Mutating a nanobody against an elongation factor EFG domain-containing protein

The target is an elongation factor EFG domain-containing protein, possibly a single domain of it: MVSACVSRCMLKALKLAGGQLLEPLMSLEITLGEEHLSPVLADLAQRRGAIHDVQTRHDNKVVLASVPLAEMMGYSTVLRTLTSGNGTFSLQLSSYEAMSSQDQNTLLRKMGGLA

The starting design is a 118-residue nanobody: QVQLVESGGGLVQAGGSLRLSCAASGSISRIINYGWYRQAPGKQRDFLAVILLSGSPYYADSVKGRFTISRDNAKNTAYLQMNSLKVEDTAVYYCAALLNNPRYNTYWGQGTQVTVSS

Here is the predicted structure of the unmutated complex.
């Protein structure tokens, strides 16, 4: 669904509820060859990714996961590298999750002109 | 606060077996995934196995058939049974757990050394 918009869309997709920043939690579906499963799963663990299922469809594996949108910045390039160009993914919004104060401050630094 | 502590590592001869444990403690809600990873000196951390809340396991090709991941949800503990160990299995082994507490986050253990001698 959304493959190229992750980094620029993250800030616009943030939601305010009761004065609290909320970050989108995304449903992630990755289709890849089995030989790439190990590096992709290792990478997802570092992205706060919850793995819900790993399915086999024909000769491919399909990984179903939930990952915060913030962790998906630049993911199409990373996935292409990890899978030698043979992996694809789709994202759908699942829910919103409260950000910690530290995560909010980190995001605000990236948005703001403190650099 | 959640802590993971790995145990069961040590020195073993090639062909031998070890069983690693990963005990989670602290303010634990429901652990969604446990995973086992390893890192040899100078190399990237490699995925070995993951076990889902359902009990369904998935393995890296390099260890399929030799390693078995399991979990005991009552004890908040995961295990890695390692059989037919090879010298190339020598590494620091790490446990990871993903929880939603209060948001999705991956917690890592400190690691336990496994050394396989020829």
């Amino acid at each position: 669904m959304v493959s190229a918009c992750v980094s620029r869309c993250m800030l616009k997709a943030l939601k305010l509820a009761g004065g609290q920043l909320l970050e989108p939690l995304m449903s992630l579906e990755i289709t890849l060859g089995e030989e790439h499963l190990s590096p992709v799963l290792a990478d997802l663990a570092q992205r706060r990714g919850a793995i819900h299922d790993v399915q086999t469809r024909h000769d491919n594996k399909v990984v179903l996961a939930s990952v915060p949108l913030a962790e998906m910045m630049g993911y199409s390039t990373v996935l292409r590298t990890l899978t030698s160009g043979n992996g694809t993914f789709s994202l759908q919004l699942s829910s919103y999750e409260a950000m910690s104060s530290q995560d909010q401050n980190t995001l605000l630094r990236k948005m703001g002109g403190l650099a | 606060q959640v802590q993971l502590v790995e145990s069961g590592g040590g020195l073993v001869q090639a062909g031998g077996s070890l069983r690693l444990s990963c005990a989670a403690s602290g303010s634990i809600s429901r652990i969604i995934n446990y995973g086992w990873y390893r890192q040899a000196p100078g190399k990237q951390r490699d995925f070995l196995a993951v076990i889902l809340l359902s009990g369904s396991p998935y393995y890296a090709d390099s260890v399929k058939g030799r390693f078995t991941i399991s979990r005991d949800n009552a004890k908040n503990t995961a295990y890695l049974q390692m059989n037919s160990l090879k010298v190339e299995d020598t590494a620091v082994y790490y446990c990871a757990a993903l929880l939603n507490n209060p948001r999705y986050n991956t917690y890592w253990g400190q690691g336990t050394q496994v050394t396989v001698s020829s």

Numbering runs sequentially along each chain, without an antibody scheme. All structures and binding effects here are computed, not measured.

The nanobody sits across a target helix and the neighboring strand. Its framework residues cover the helix, Tyr37 against target Ala45 and Phe47 against Leu41 and Ala42. Along the strand, Asn33 (CDR1) and Tyr58 (CDR2) hydrogen-bond to the backbone of target Ile51 and Val54, respectively. In CDR3, Leu98 rests on target Ala50 and Arg103 on Glu97. This is the first baseline, and only a design that improves on the baseline replaces it.

Valine 50 to tryptophan with tyrosine 58 to leucine, both in CDR2, is a large predicted loss for binding. Val50 only grazes target Leu41, and the variant cannot be placed reliably. Tryptophan may be too bulky, and leucine lacks the hydroxyl to bond with target Val54, but neither effect is isolated.

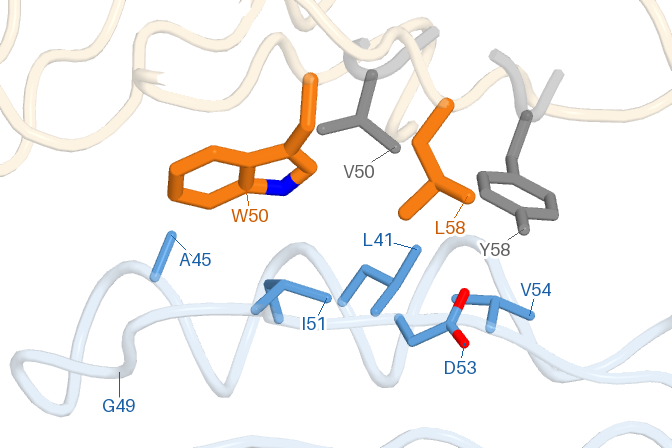
Tyrosine 58 to leucine and valine 50 to tryptophan, with old side chains gray, new ones orange and target residues, including Leu41 and Val54, blue. The close-ups each come from a single predicted structure, whose polar contacts are dashed; the text follows the consensus of the predictions, so the two can differ.

With asparagine 105 to glutamine, the modelled interaction benefits greatly. Neither side chain holds a lasting contact with the target, but its CDR3 neighbor Tyr104 now lies against target Arg48 and hydrogen-bonds to the backbone of Arg48 and Ala50. The effect seems indirect, perhaps through loop shape. Gln105 joins the baseline.

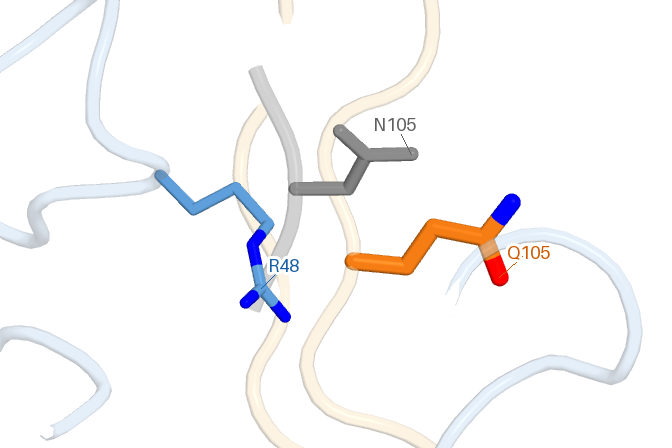
Asparagine 105 to glutamine, with target Arg48.

The leucine 99 to isoleucine variant is predicted to bind far less tightly than the baseline. Leu99 in CDR3 has no stable target contact, and the variant has no dependable pose, so contacts do not explain the drop. Branching closer to the backbone might disturb the loop.

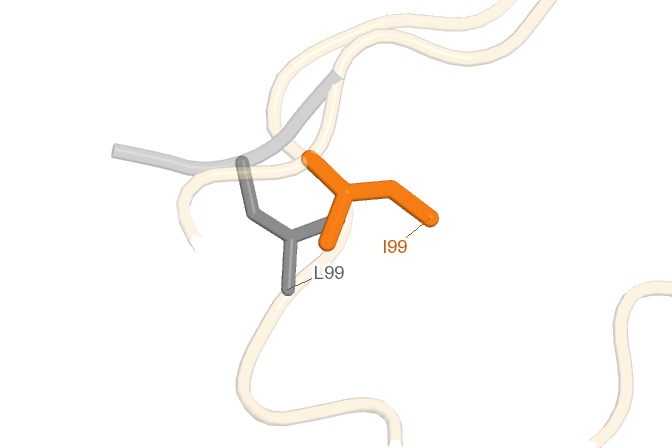
Leucine 99 to isoleucine, with no target residue near enough to draw.

After serine 54 to threonine, predicted affinity stays about the same. This CDR2 position goes from no persistent contact to brushing target His52, apparently too little to matter. Ser54 stays.

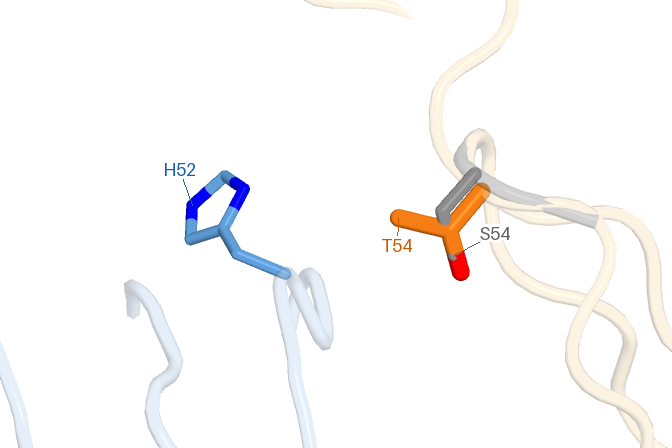
Serine 54 to threonine, with target His52.

Combining leucine 52 to isoleucine, tyrosine 59 to histidine and tyrosine 104 to aspartate is computed to be strongly unfavorable. In CDR2, position 52 keeps target Ile51 but loses Asp53, and position 59 loses its backbone hydrogen bond to Ser38. Tyr104 spans target Leu25, Arg48, Ala50, Pro68 and Glu97, whereas aspartate just reaches Arg48. A short, charged group probably suits this partly nonpolar patch poorly, though any of the mutations may contribute.

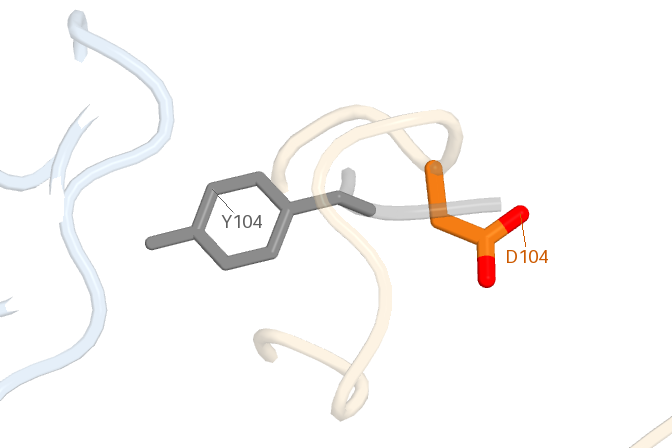
Tyrosine 104 to aspartate, with the old binder laid onto the new pose and no target residue near enough to draw.

Isoleucine 32 to glutamate with asparagine 100 to arginine is a predicted gain for binding. Glu32 in CDR1 keeps the contact with target Ala50 and adds a hydrogen bond to His52. In CDR3, where Asn100 only skims target Glu97, Arg100 forms a salt bridge with it and hydrogen-bonds to Ser95. Binder Arg103 gains a salt bridge to target Glu23 but approaches the like-charged Arg48, while binder Tyr104 loses its hydrogen bonds to Arg48 and Ala50. The new polar pairings seem to outweigh these costs, and both mutations enter the baseline.

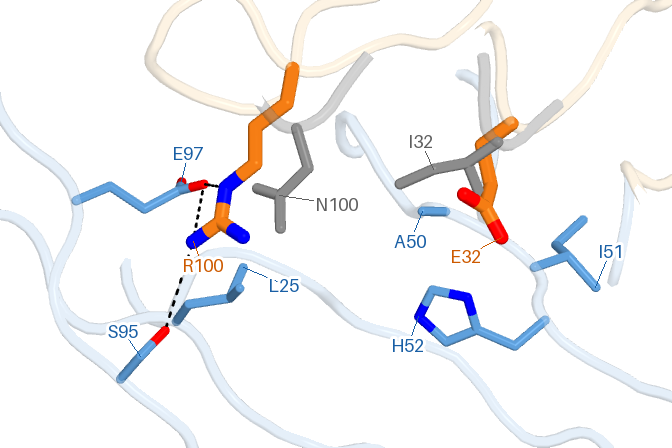
Isoleucine 32 to glutamate and asparagine 100 to arginine, with target Ala50, His52, Ser95 and Glu97.

With glutamate 32 to aspartate, tyrosine 58 to phenylalanine and tyrosine 104 to glutamate, the modelled interaction suffers badly. No reliable pose emerges. Possible causes are a shorter reach toward target His52, a missing hydroxyl near Val54 and a charge beside Leu25.

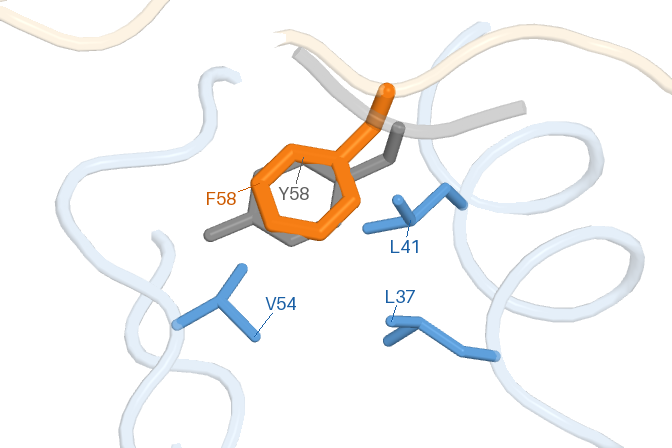
Tyrosine 58 to phenylalanine, with target Leu37, Leu41 and Val54.

The design with glutamate 32 to asparagine, leucine 52 to asparagine and tyrosine 104 to phenylalanine is expected to bind far less tightly than the baseline. Asn32 loses the bond to target His52, and Asn52 trades packing against Ile51 and Asp53 for a bond to the His52 backbone. Phe104 remains well engaged, but binder Tyr58 leaves target Leu37 and Leu41. Poorer packing along the strand and helix may be responsible.

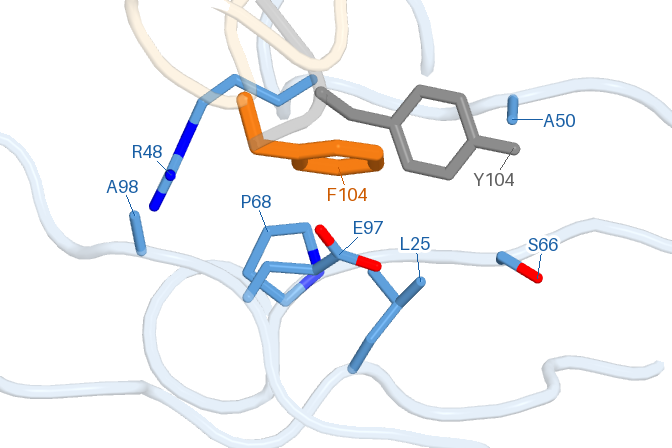
Tyrosine 104 to phenylalanine, with target Leu25, Arg48, Pro68 and Glu97.

After glutamate 32 to serine, affinity is expected to decrease. Serine hardly reaches target Ala50 and makes no bond to His52, and binder Arg100 loses its bond to target Ser95. This lone mutation suggests that glutamate's reach and hydrogen bonding are useful here.

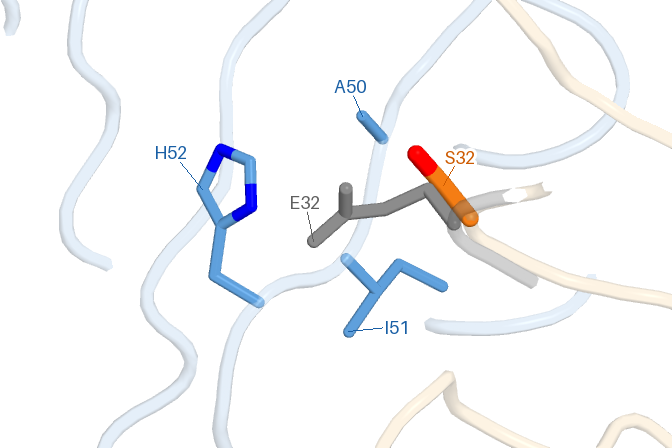
Glutamate 32 to serine, with target Ala50, Ile51 and His52.

Combining leucine 52 to isoleucine, tyrosine 58 to arginine and leucine 98 to phenylalanine is predicted to be highly unfavorable. The pose is too uncertain to read. Arginine would bring charge to the nonpolar patch of target Leu37, Leu41 and Val54, and phenylalanine might crowd Arg48, Gly49 and Ala50, where binder Leu98 fits.

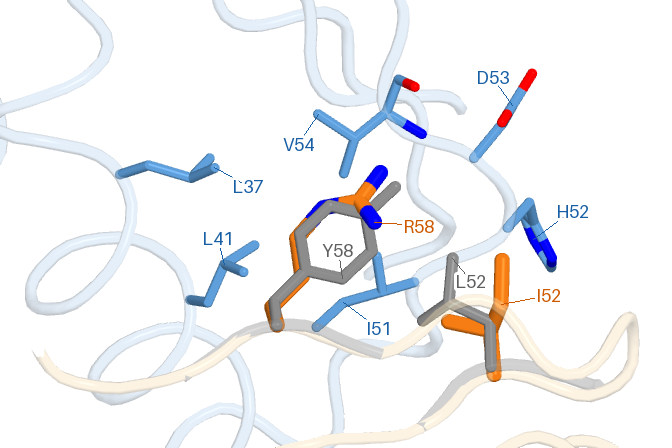
Tyrosine 58 to arginine and leucine 52 to isoleucine, laid onto the earlier pose, with target Leu37, Leu41, Ile51 and Asp53.

Arginine 103 to aspartate is a large computed loss for binding. Arginine lies along target Glu97, Ala98 and Met99 and forms salt bridges with target Glu23 and Asp103. The new aspartate touches only target Ser100, and binder Arg100 also loses contacts. This acidic surface appears to favor a long, positive side chain.

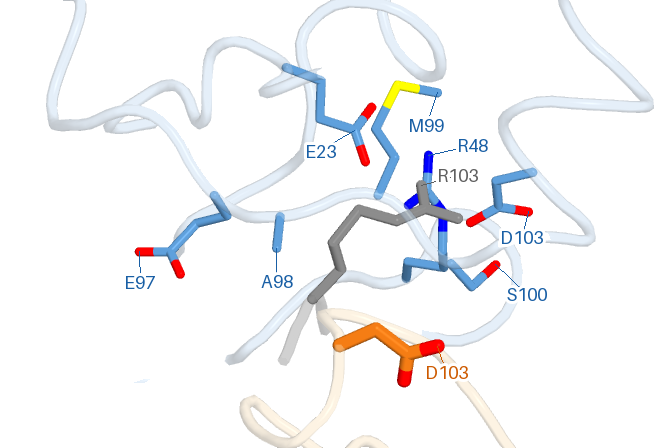
Arginine 103 to aspartate, with target Glu23, Glu97, Ser100 and Asp103.

With glutamate 32 to leucine and arginine 103 to tyrosine, the predicted interaction suffers heavily. Leu32 cannot hydrogen-bond to target His52. Tyr103 lies against target Ala98, Met99 and Ser100 without the salt bridges, suggesting that bulk does not replace charge.

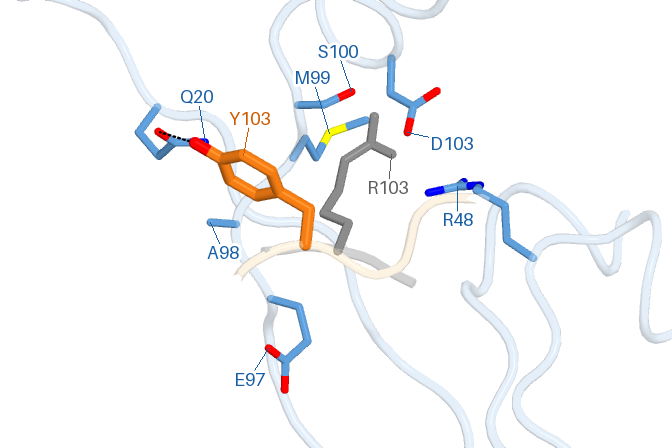
Arginine 103 to tyrosine, with target Ala98, Met99, Ser100 and Asp103.

The design with leucine 52 to arginine and arginine 103 to isoleucine is modelled as binding much less tightly than the baseline. Arg52 bonds to the backbone of target His52 instead of covering Ile51 and Asp53, and Ile103 forms no salt bridge. The nanobody shifts, and its Asn33 loses the bond to target Ile51.

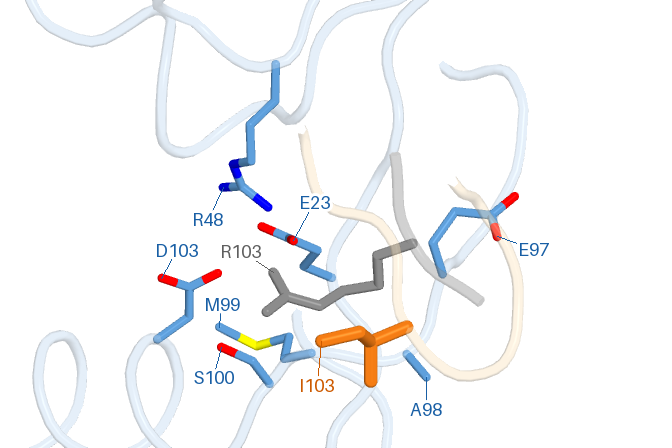
Arginine 103 to isoleucine, with target Glu23, Met99, Ser100 and Asp103.

After tyrosine 58 to valine and leucine 98 to threonine, predicted affinity falls sharply. Val58 keeps target Val54 but loses Leu37 and Leu41, while Thr98 keeps Ala50 but loses Arg48 and Gly49. The smaller side chains seem to underfill their sites, despite added framework contacts with the helix.

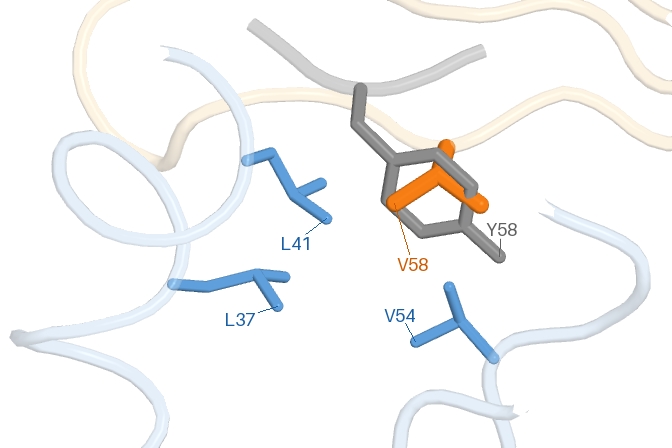
Tyrosine 58 to valine, with target Leu37, Leu41 and Val54.

Tyrosine 104 to proline is computed to be very unfavorable. Proline keeps target Leu25 and exchanges Ala50 and Ser66 for Pro68 and Glu97, while binder Arg100 loses its bond to Ser95 and its packing against Glu97. Proline's rigid ring and missing backbone NH may distort CDR3.

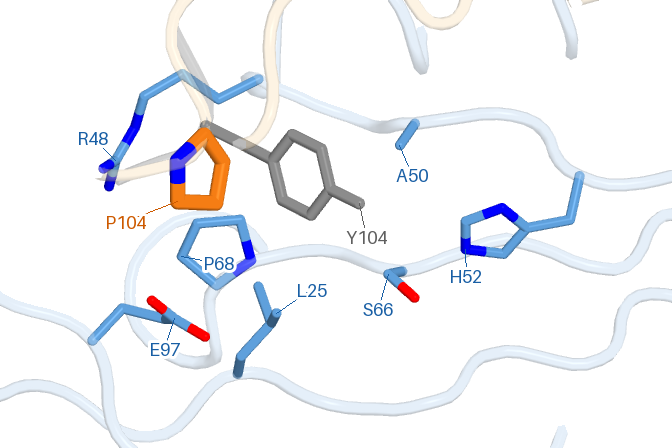
Tyrosine 104 to proline, with target Leu25, Ala50, Ser66, Pro68 and Glu97.

Leucine 52 to tyrosine, leucine 98 to valine and tyrosine 104 to phenylalanine together are a large predicted loss for binding. The nanobody moves: Val98 and Phe104 leave the area of target Ala50 for His52, and Tyr52 gives up Ile51 while bonding to the Val54 backbone. Which mutation drives the move is unresolved.

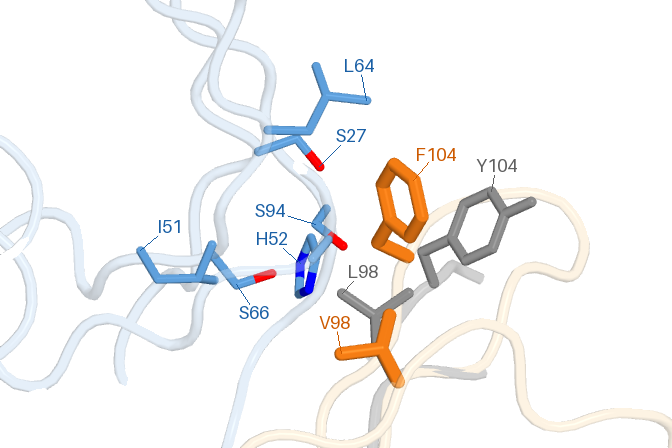
Tyrosine 104 to phenylalanine and leucine 98 to valine, with the old binder laid onto the new pose, beside target Ile51, His52 and Ser66.

With tyrosine 59 to phenylalanine, leucine 98 to isoleucine and tyrosine 104 to leucine, the modelled interaction benefits. Phe59 keeps the backbone bond to target Ser38, which needs no hydroxyl. Ile98 holds target Gly49 and Ala50 but releases Arg48. Leu104 retains target Leu25, Ala50 and Ser66, adds Arg48, Gly49 and Pro68, and bonds through its backbone to Arg48 and Glu97. Leucine may nestle here better than a ring, although the gain belongs to the whole set. All three are kept.

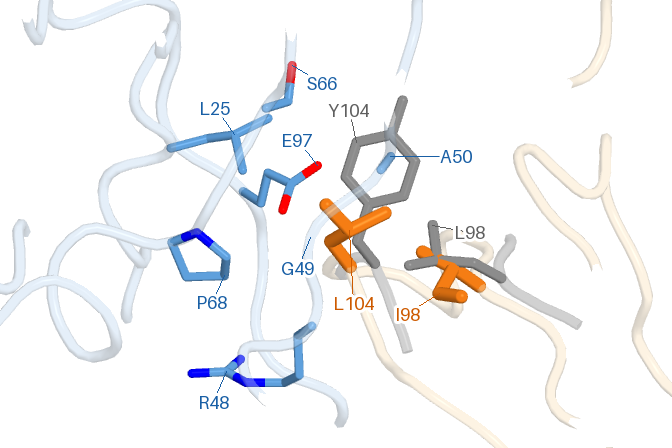
Tyrosine 104 to leucine and leucine 98 to isoleucine, with target Leu25, Arg48, Gly49, Ala50, Pro68 and Glu97.

This design is the best overall, with a confidently modelled interface and far better predicted binding than the start. It carries Glu32, Phe59, Ile98, Arg100, Leu104 and Gln105: QVQLVESGGGLVQAGGSLRLSCAASGSISRIENYGWYRQAPGKQRDFLAVILLSGSPYFADSVKGRFTISRDNAKNTAYLQMNSLKVEDTAVYYCAAILRNPRLQTYWGQGTQVTVSS

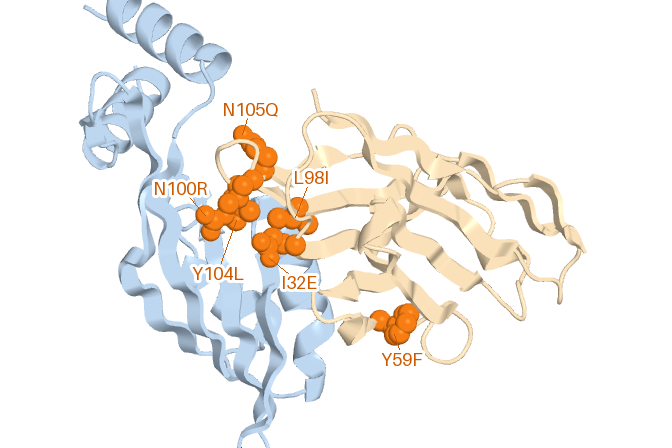
The final complex, with the target pale blue, the binder pale orange and side chains that differ from the start as orange spheres.

The predictions favor a binder that combines nonpolar packing with positive charge toward the target's acidic surface. In CDR3, that means arginine at 103 for target Glu23 and Asp103, arginine at 100 for Glu97, and medium-sized aliphatic side chains, Ile98 and Leu104, around target Gly49 and Ala50. Leu99 and Gln105 are favored despite lacking steady contact, possibly because they shape the loop.

Along the target strand, the models favor keeping the binder's Asn33 hydrogen bond, nonpolar Leu52 and a large Tyr58 that reaches across to the helix. Glutamate is preferred to serine at 32, although the final model shows only its packing against target Ala50. The clearest things to avoid are aspartate at 103, proline at 104 and isoleucine at 99. Uncharged residues at 103, acids at 104, tryptophan at 50, smaller residues at 98 and replacements at 52 or 58 also look unfavorable, on evidence from combined mutations only.